# Antibody edits against a type II secretion system protein

The target is a type II secretion system protein from Loktanella sp. IMCC34160: MVVALMPALIGAARGPQERLRALERAEFARSFFDQAEVLGAFAATEGTYEDRFHYTLAASDQPSAGPSRFDSLVALTRLDMTVEDQVYGGRDSFTRVIAHER

The starting antibody Fv, with its heavy (H:) and light (L:) chains each numbered sequentially, is: VH: QVQLVQSGAEVQKPGASVKVSCKASGYGVDFLPINWVRQATGQGLEWMGWMELGSTNTGYAQKFQGRVTLTRNTSISTAYMELTSLRSEDTAVYYCATLLMSIANPNEITTYWGQGTLVTVSS VL: DIQLTQSPSSLSASVGDSVTITCRASQGIGNELAWYQQRPGKVPEVLIYAASSLQSGVPSRFSGSGSGTDFTLTISSLQPEDVATYYCQKYDEHIWTFGQGTRLEIK

Modelled complex:
């Protein structure tokens, strides 16, 4: 039964490629978030990078879950990003919480 | 933090073309939208179009559609504006600029402007 | 396309005066409006964003108001350094529109 072995082999061969594509989407999101955090700003809530990664961005306030004595000193902004690879396919969501002074 | 540096002044004849460069430097420049604005002497600001440094996404003001072309070279973080079929009324200072939205103050904006490039069109 | 019309085109006032500049949009733009100051020989700088919010480092004698189609920049207690041209701008992530400008001179 040759047919029964081929699905497992195909799955194994595709795993590294899918993992690579997921890492690429994650690296794009990390780079975007790192740049935004250093600048304290971002250029757009939607765009396409290198004609490949289409992204959306939403920013919202995040309530502190920590001790109340710190709530008056630090504000938290949550960035929610979706990333879609328009060349190889695949879509992921990423979140970064950025702390800043009130 | 972000700096935009433009190419030097140009003198051109009517009917020629001009290409102005705008180099972005600093951390965070890979995703910048670059807008082009011109200002004739003693006149107001006139938006020409935009291009993202990180993509081929671009848009043009209707007045300039067909005469302006925006391009970029991502490896050197540089945007270009080319204006063709020049006329004397195209004599102006040409600016590149960008606008960013603040994370800490969600509605606050920050702008960065290049120093301007004088383009003179004369016989 | 959105059009912004500023009024007046120019004005002259004395140190200590209050002046008002208006900007009218051809259709509703919510609060997506900024006011810029351009001093002679300088690049434009933001004074007011989101129609009424003061940019960090801008003196409190500058204020903005309005929403929708009618917007106002007010400069109270004019100072000599306020000699400039003032622009309103409708902004979004991609498309910018400027008013034609208002030139302010100090007597």
């Amino acid at each position: 039964m040759v047919v029964a072995l081929m699905p497992a082999l195909i799955g194994a061969a595709r795993g590294p490629q899918e993992r690579l594509r997921a890492l690429e989407r994650a690296e794009f999101a990390r780079s975007f978030f790192d740049q935004a955090e250093v600048l304290g700003a971002f250029a757009a809530t939607e765009g396409t990078y290198e004609d490949r990664f289409h992204y959306t961005l939403a920013a919202s306030d995040q309530p502190s879950a920590g001790p109340s004595r710190f709530d008056s000193l630090v504000a938290l902004t949550r960035l929610d990003m979706t990333v879609e690879d328009q060349v190889y396919g695949g879509r992921d969501s990423f979140t970064r919480v950025i702390a800043h002074e009130r | 933090q972000v700096q935009l540096v433009q190419s030097g002044a140009e003198v051109q004849k009517p009917g020629a073309s001009v290409k102005v460069s705008c180099k972005a430097s600093g951390y965070g420049v890979d995703f910048l939208p670059i807008n082009w604005v011109r200002q004739a002497t003693g006149q107001g600001l006139e938006w020409m179009g935009w291009m993202e440094l990180g993509s081929t996404n671009t848009g043009y003001a209707q007045k300039f559609q067909g005469r302006v072309t925006l391009t970029r070279n991502t490896s050197i973080s540089t945007a270009y504006m080319e204006l063709t079929s020049l006329r004397s009324e195209d004599t102006a200072v040409y600016y590149c600029a960008t606008l960013l939205m603040s994370i800490a103050n969600p509605n606050e904006i920050t702008t960065y402007w290049g120093q301007g490039t004088l383009v003179t069109v004369s016989s | 396309d959105i059009q912004l019309t500023q009024s007046p085109s120019s004005l002259s006032a004395s140190v200590g005066d209050s002046v008002t500049i208006t900007c009218r949009a051809s259709q509703g733009i919510g609060n997506e409006l900024a006011w810029y100051q351009q001093r002679p020989g300088k690049v434009p700088e933001v004074l007011i964003y989101a129609a009424s919010s003061l940019q960090s480092g801008v003196p409190s004698r500058f204020s903005g108001s309005g929403s929708g189609t009618d917007f106002t920049l007010t400069i109270s207690s004019l100072q000599p350094e306020d000699v400039a041209t003032y622009y309103c701008q409708k902004y979004d992530e991609h498309i910018w529109t400027f008013g034609q400008g208002t030139r302010l001179e100090i007597k």

Every structure and binding outcome here is computed rather than measured.

## 1. H:Tyr27Leu and H:Thr56Asn

H:Tyr27 in CDR-H1 rests on the target's helical Gln35 and Val38, while H:Thr56 in CDR-H2 hydrogen-bonds to target Asp51. Is changing them to leucine and asparagine favourable for binding?

The prediction is neutral, so the starting design remains the running best. Leucine keeps Val38 but loses Gln35. Asparagine loses a backbone hydrogen bond to Asp51, but its side chain still bonds there, which may suffice.

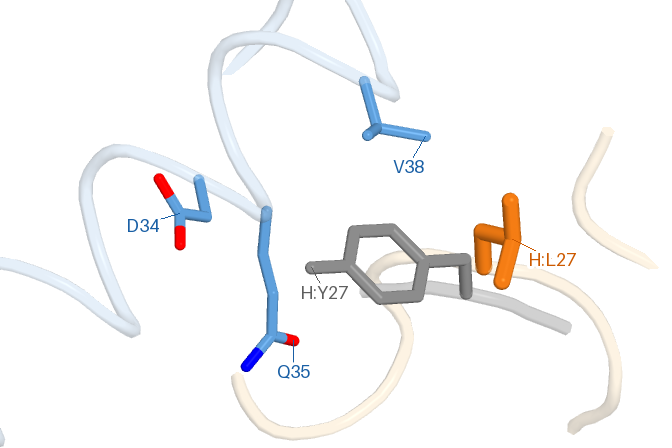
H:Tyr27Leu near target Asp34, Gln35 and Val38, with the old side chain gray, the new one orange and target residues blue. Dashes in these pictures mark polar contacts in a single prediction; a bond that most other predictions lack is treated as absent in the text.

## 2. H:Tyr27Glu

Should H:Tyr27Glu, which puts a charge in place of the ring touching Gln35 and Val38, be considered a gain-of-binding mutant?

No, predicted binding is about the same. Glutamate still reaches Val38, H:Asp30 gains a backbone hydrogen bond to Gln35, and H:Thr56 loses one to Asp51. The ring appears dispensable.

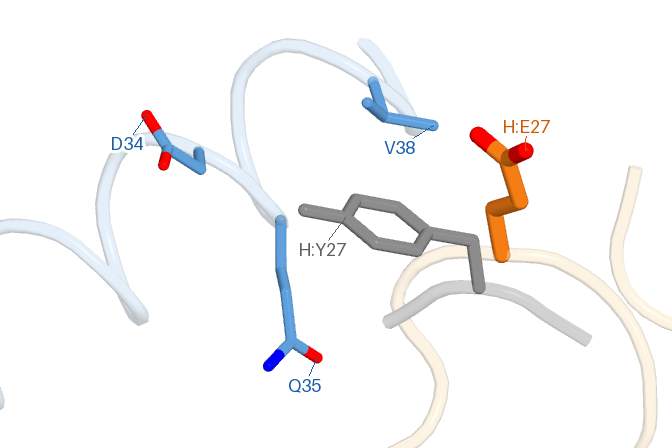
H:Tyr27Glu near target Asp34, Gln35 and Val38.

## 3. H:Ser102Pro

H:Ser102 in CDR-H3 only grazes the target loop at Gly40, Ala41 and Phe42. True or false: H:Ser102Pro would outperform the running best.

True, according to the prediction, and it becomes the running best. Proline itself makes little contact, but H:Met101 gains Ala43, and H:Pro106 meets Phe42 as H:Leu100 leaves it. Proline restricts the backbone and may hold CDR-H3 in a suitable shape.

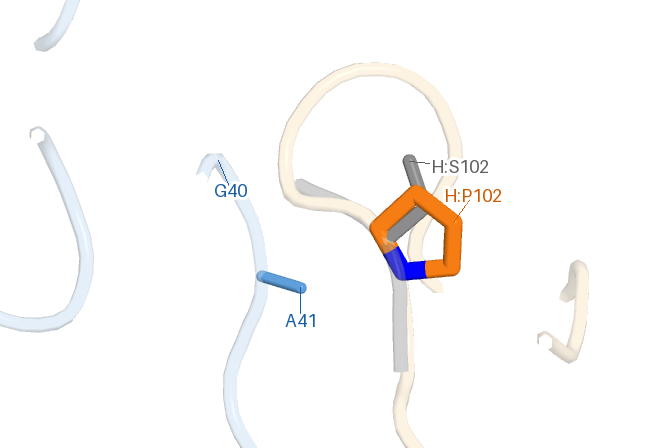
H:Ser102Pro near target Gly40 and Ala41.

## 4. H:Pro33Glu

H:Pro33 in CDR-H1 lies against target Ala43. After H:Pro33Glu, does binding go down?

No, it is predicted to go up, and the edit is kept. Glutamate only brushes Ala43, Ala44 and Glu46, and L:Glu93 loses Ala44. However, H:Glu52 now touches Gly47, and both it and H:Asn57 hydrogen-bond to Thr48. The benefit may be indirect, with CDR-H2 settling against this target strand.

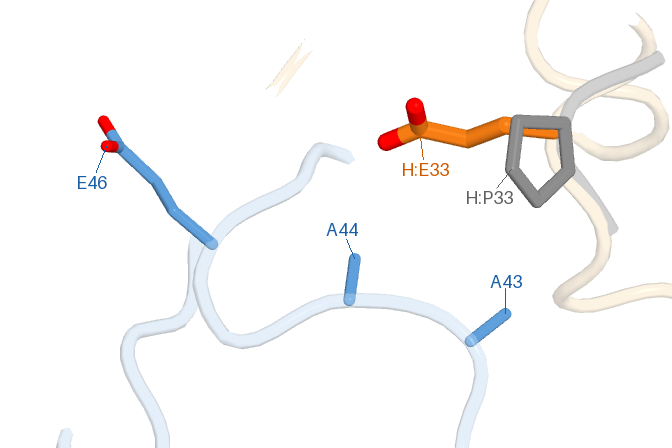
H:Pro33Glu near target Ala43, Ala44 and Glu46.

## 5. H:Phe31Tyr and H:Glu33Pro

H:Phe31 nestles among target Phe28, Phe32, Gln35 and Tyr49, while H:Glu33 skims the surface near Ala43. Does H:Phe31Tyr together with H:Glu33Pro affect binding?

It seems to: predicted binding weakens. Tyrosine keeps the ring's contacts and adds a hydrogen bond to target Ser31. Proline regains Ala43, but the H:Glu52 and H:Asn57 bonds to Thr48 disappear. Undoing the previous gain could explain the loss, so tyrosine's own effect is unresolved.

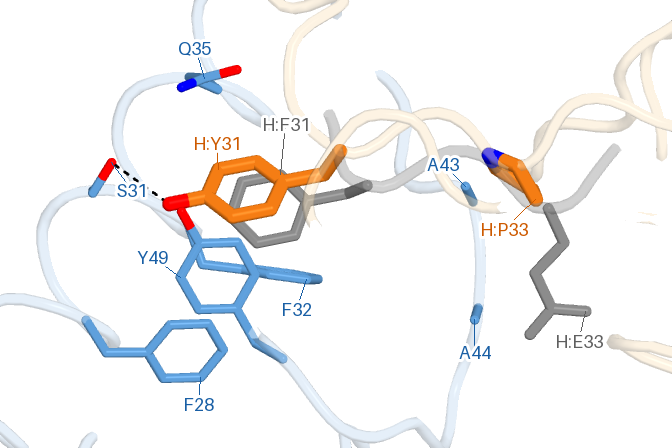
H:Phe31Tyr and H:Glu33Pro near target Phe28, Ser31, Phe32, Gln35, Ala43 and Tyr49.

## 6. H:Asn57Lys

H:Asn57 hydrogen-bonds to target Thr48. Is H:Asn57Lys a favourable change?

It is predicted to be neither favourable nor harmful, and is not kept. Lysine lies against Thr48 without the hydrogen bond, which suggests that this bond is replaceable.

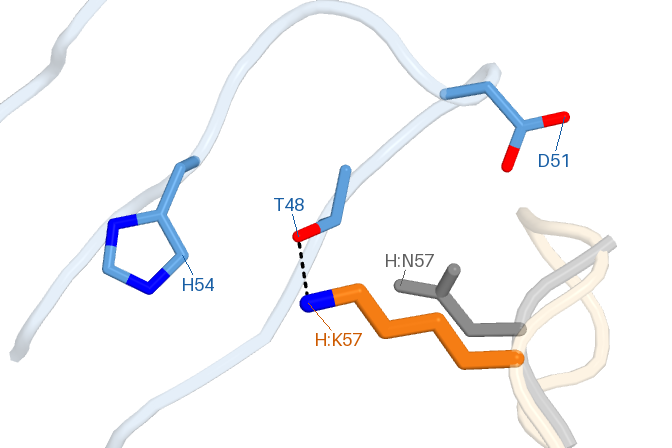
H:Asn57Lys near target Thr48, Asp51 and His54.

## 7. H:Ser55Leu

H:Ser55 in CDR-H2 hydrogen-bonds to the backbone of target Thr48. Does H:Ser55Leu count as a gain-of-binding mutant?

No, it loses binding in the model. Leucine has no hydroxyl to make that bond and only grazes Glu50. The H:Glu52 bond to Thr48 and the H:Gly54 backbone bond to Glu50 also vanish, so a bulky nonpolar group probably unsettles this polar patch.

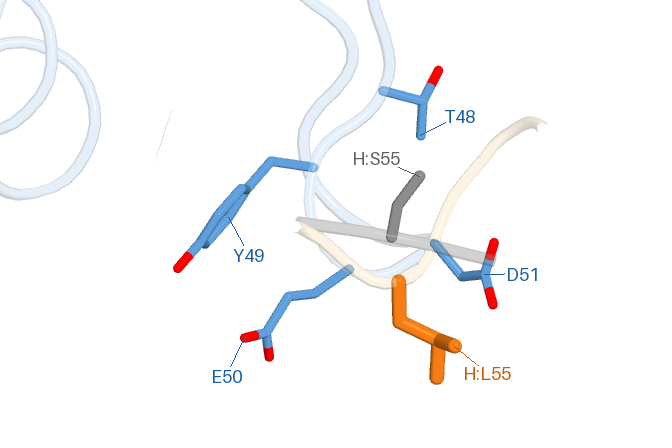
H:Ser55Leu near target Thr48, Tyr49, Glu50 and Asp51.

## 8. H:Tyr27Trp

True or false: H:Tyr27Trp, which enlarges the ring beside Gln35 and Val38, would outperform the running best.

False, the two are predicted to tie, and tyrosine stays. Tryptophan keeps only Val38, so its extra surface apparently finds nothing more to grip.

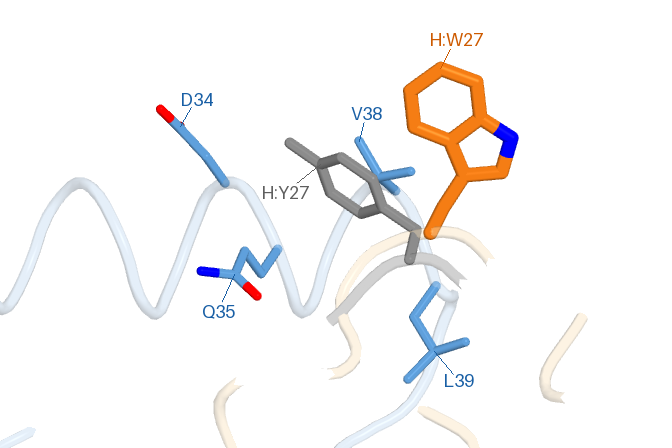
H:Tyr27Trp near target Asp34, Gln35, Val38 and Leu39.

## 9. H:Ala104Leu

H:Ala104 in CDR-H3 touches target His100. Does binding go down after H:Ala104Leu?

Yes, predicted binding falls. Leucine still touches His100, so the contacts do not explain the loss. There may simply be too little room for a larger side chain.

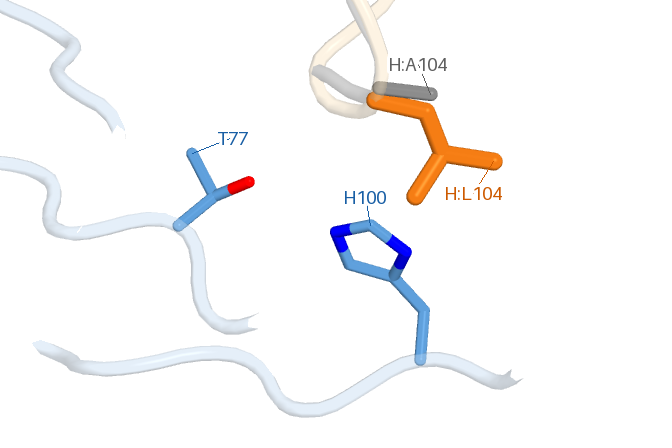
H:Ala104Leu near target Thr77 and His100.

## 10. H:Tyr27Glu and H:Ile103Gln

H:Tyr27 touches Gln35 and Val38, while H:Ile103 in CDR-H3 fills a pocket lined by target Ala36, Gly40, Ala41, Phe42, Thr77 and Ile98. Does H:Tyr27Glu with H:Ile103Gln affect binding?

It seems to: predicted binding weakens sharply. Glutamate again keeps Val38. Glutamine preserves the backbone hydrogen bonds to Gly40 and Thr77 but loses packing against Ala36, Ala41 and Thr77. Since H:Tyr27Glu alone is neutral in the starting design, the likelier cause is a polar amide in a largely hydrophobic pocket.

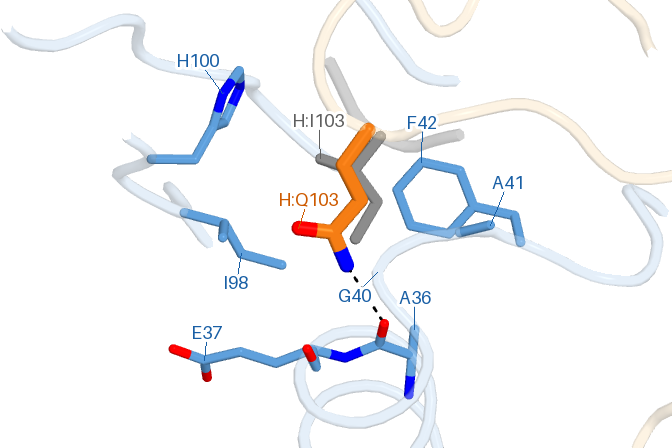
H:Ile103Gln near target Ala36, Glu37, Gly40, Ala41, Phe42, Ile98 and His100.

## 11. H:Tyr27Ser

Is H:Tyr27Ser, which leaves a small side chain facing Gln35 and Val38, favourable?

The prediction is neutral, and the running best stands. Serine hardly reaches Val38 and Leu39, while H:Asp30 engages Gln35 more closely. The H:Glu52 and H:Asn57 bonds to Thr48 also drop out, so they may be only part of the explanation for mutants 4 and 5.

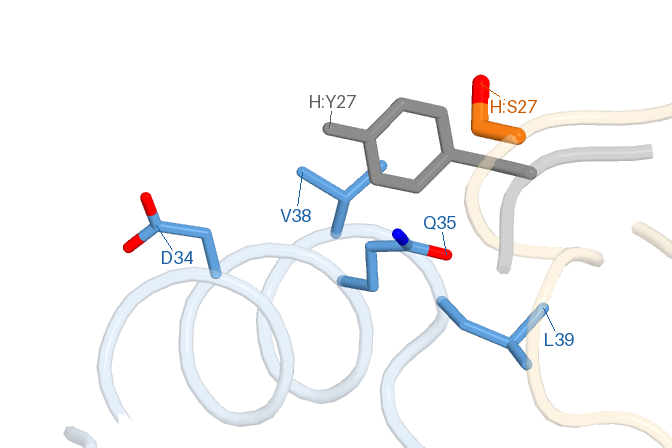
H:Tyr27Ser near target Asp34, Gln35, Val38 and Leu39.

## 12. H:Leu32Phe and H:Leu100Pro

H:Leu32 in CDR-H1 just reaches target Ala43, and H:Leu100 in CDR-H3 rests on Leu39, Ala41 and Ala43. Should H:Leu32Phe with H:Leu100Pro be considered a gain-of-binding mutant?

No, it is predicted to bind far worse. The complex cannot be modelled reliably, so the new contacts are unknown. Proline might distort CDR-H3, or phenylalanine might crowd its neighbours, but the two effects cannot be separated.

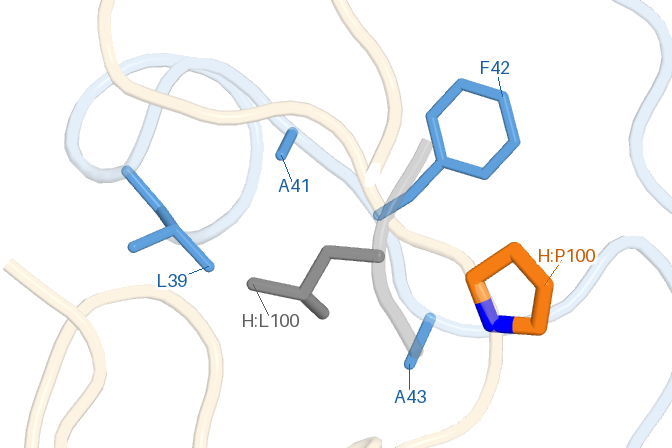
H:Leu100Pro, laid onto the earlier design's pose, near target Leu39, Ala41, Phe42 and Ala43.

## 13. H:Leu100Ile

True or false: H:Leu100Ile, which swaps the leucine on Leu39, Ala41 and Ala43 for its isomer, would outperform the running best.

False, it is predicted to underperform. Isoleucine keeps both alanines but loses Leu39. It branches closer to the backbone, so shape probably matters here as well as hydrophobicity.

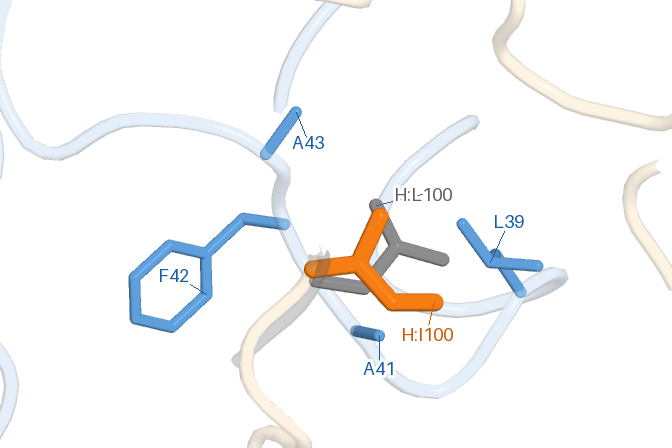
H:Leu100Ile near target Leu39, Ala41, Phe42 and Ala43.

## 14. H:Gly54Asn and H:Met101Phe

H:Gly54 makes a backbone hydrogen bond with target Glu50. H:Met101 makes one with Phe42 and lies across Phe42, Ala43 and Ala44. After H:Gly54Asn and H:Met101Phe, does binding go down?

No, predicted binding rises, and this mutant becomes the running best. Both backbone bonds survive. Asparagine adds contact with Tyr49, while phenylalanine covers Phe42 and Ala43 but leaves Ala44. The added contact, the aromatic packing or both could be responsible.

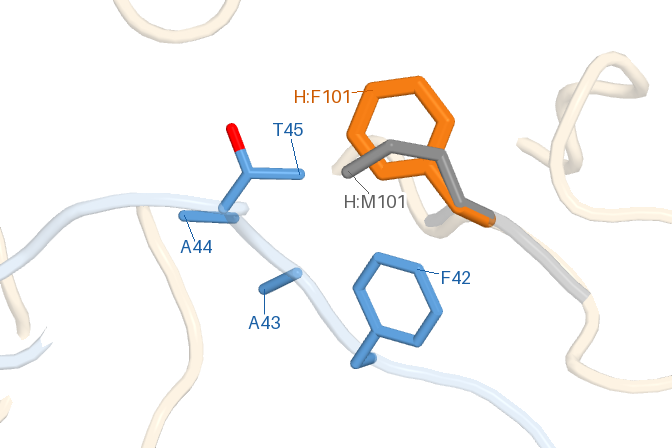
H:Met101Phe near target Phe42, Ala43, Ala44 and Thr45.

## 15. H:Ile103Val

Does H:Ile103Val, which shortens the side chain in the pocket between Ala36, Phe42 and Ile98, affect binding?

It is not predicted to, and isoleucine stays. Valine loses Ala36 but retains the other pocket contacts and both backbone bonds. The pocket seems to tolerate a slightly smaller side chain that remains nonpolar.

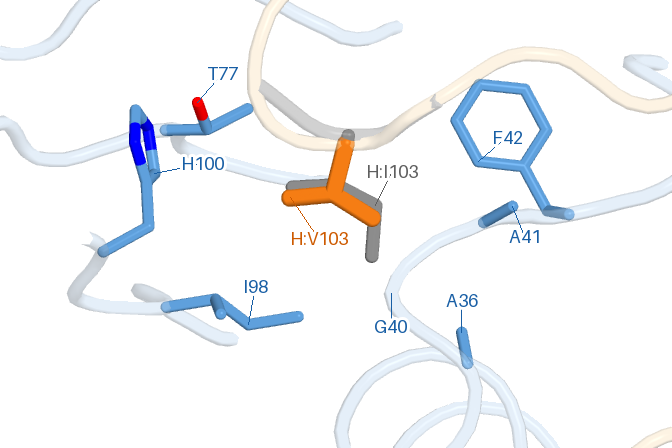
H:Ile103Val near target Ala36, Gly40, Ala41, Phe42, Thr77, Ile98 and His100.

## 16. L:Glu93Tyr

L:Glu93 in CDR-L3 sits close to target Glu46, which is also negatively charged. Is L:Glu93Tyr favourable?

It is neutral in the model and is not kept. Tyrosine removes the like-charge pairing and rests against Glu46, so any repulsion there was probably minor.

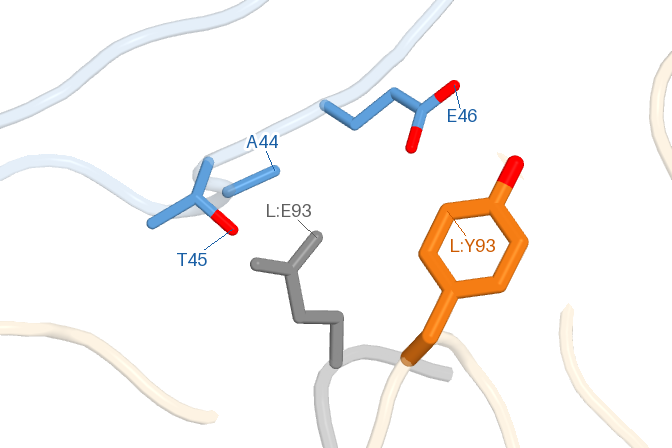
L:Glu93Tyr near target Ala44, Thr45 and Glu46.

## What this target wants

The best design is mutant 14, which carries H:Pro33Glu, H:Gly54Asn, H:Met101Phe and H:Ser102Pro. It has a confidently modelled interface and is predicted to bind far better than the start.

Its sequence is: VH: QVQLVQSGAEVQKPGASVKVSCKASGYGVDFLEINWVRQATGQGLEWMGWMELNSTNTGYAQKFQGRVTLTRNTSISTAYMELTSLRSEDTAVYYCATLLFPIANPNEITTYWGQGTLVTVSS VL: DIQLTQSPSSLSASVGDSVTITCRASQGIGNELAWYQQRPGKVPEVLIYAASSLQSGVPSRFSGSGSGTDFTLTISSLQPEDVATYYCQKYDEHIWTFGQGTRLEIK

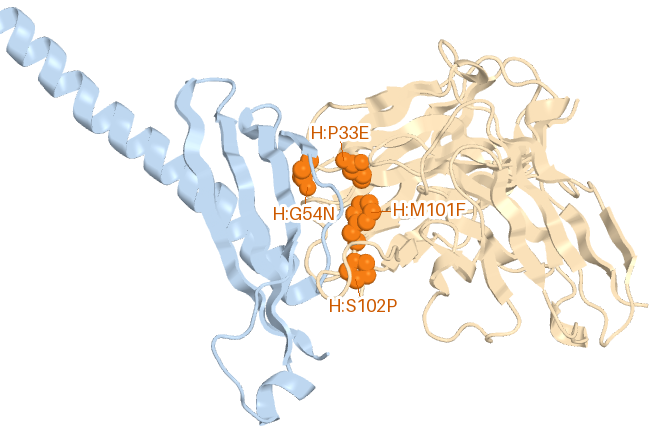
The final complex, with the target pale blue, the binder pale orange and side chains that differ from the start as orange spheres.

The predictions favour a closely fitted, hydrophobic CDR-H3 along the target loop from Gly40 to Ala43. That means leucine at H:100, proline at H:102, isoleucine or valine at H:103, and a small alanine at H:104.

In CDR-H2, they favour polar side chains along Thr48 to Asp51, especially serine at H:55. Asparagine at H:54 and phenylalanine at H:101 are supported only as a pair. In CDR-H1, glutamate is preferred to proline at H:33, and the ring of H:Phe31 sits in an aromatic target patch, though it is never edited alone. H:27, H:57 and L:93 tolerate the replacements tried.

The predictions argue against leucine at H:55 or H:104, isoleucine at H:100, the combination of H:Leu32Phe with H:Leu100Pro and, most likely, a polar side chain in the pocket that holds H:103.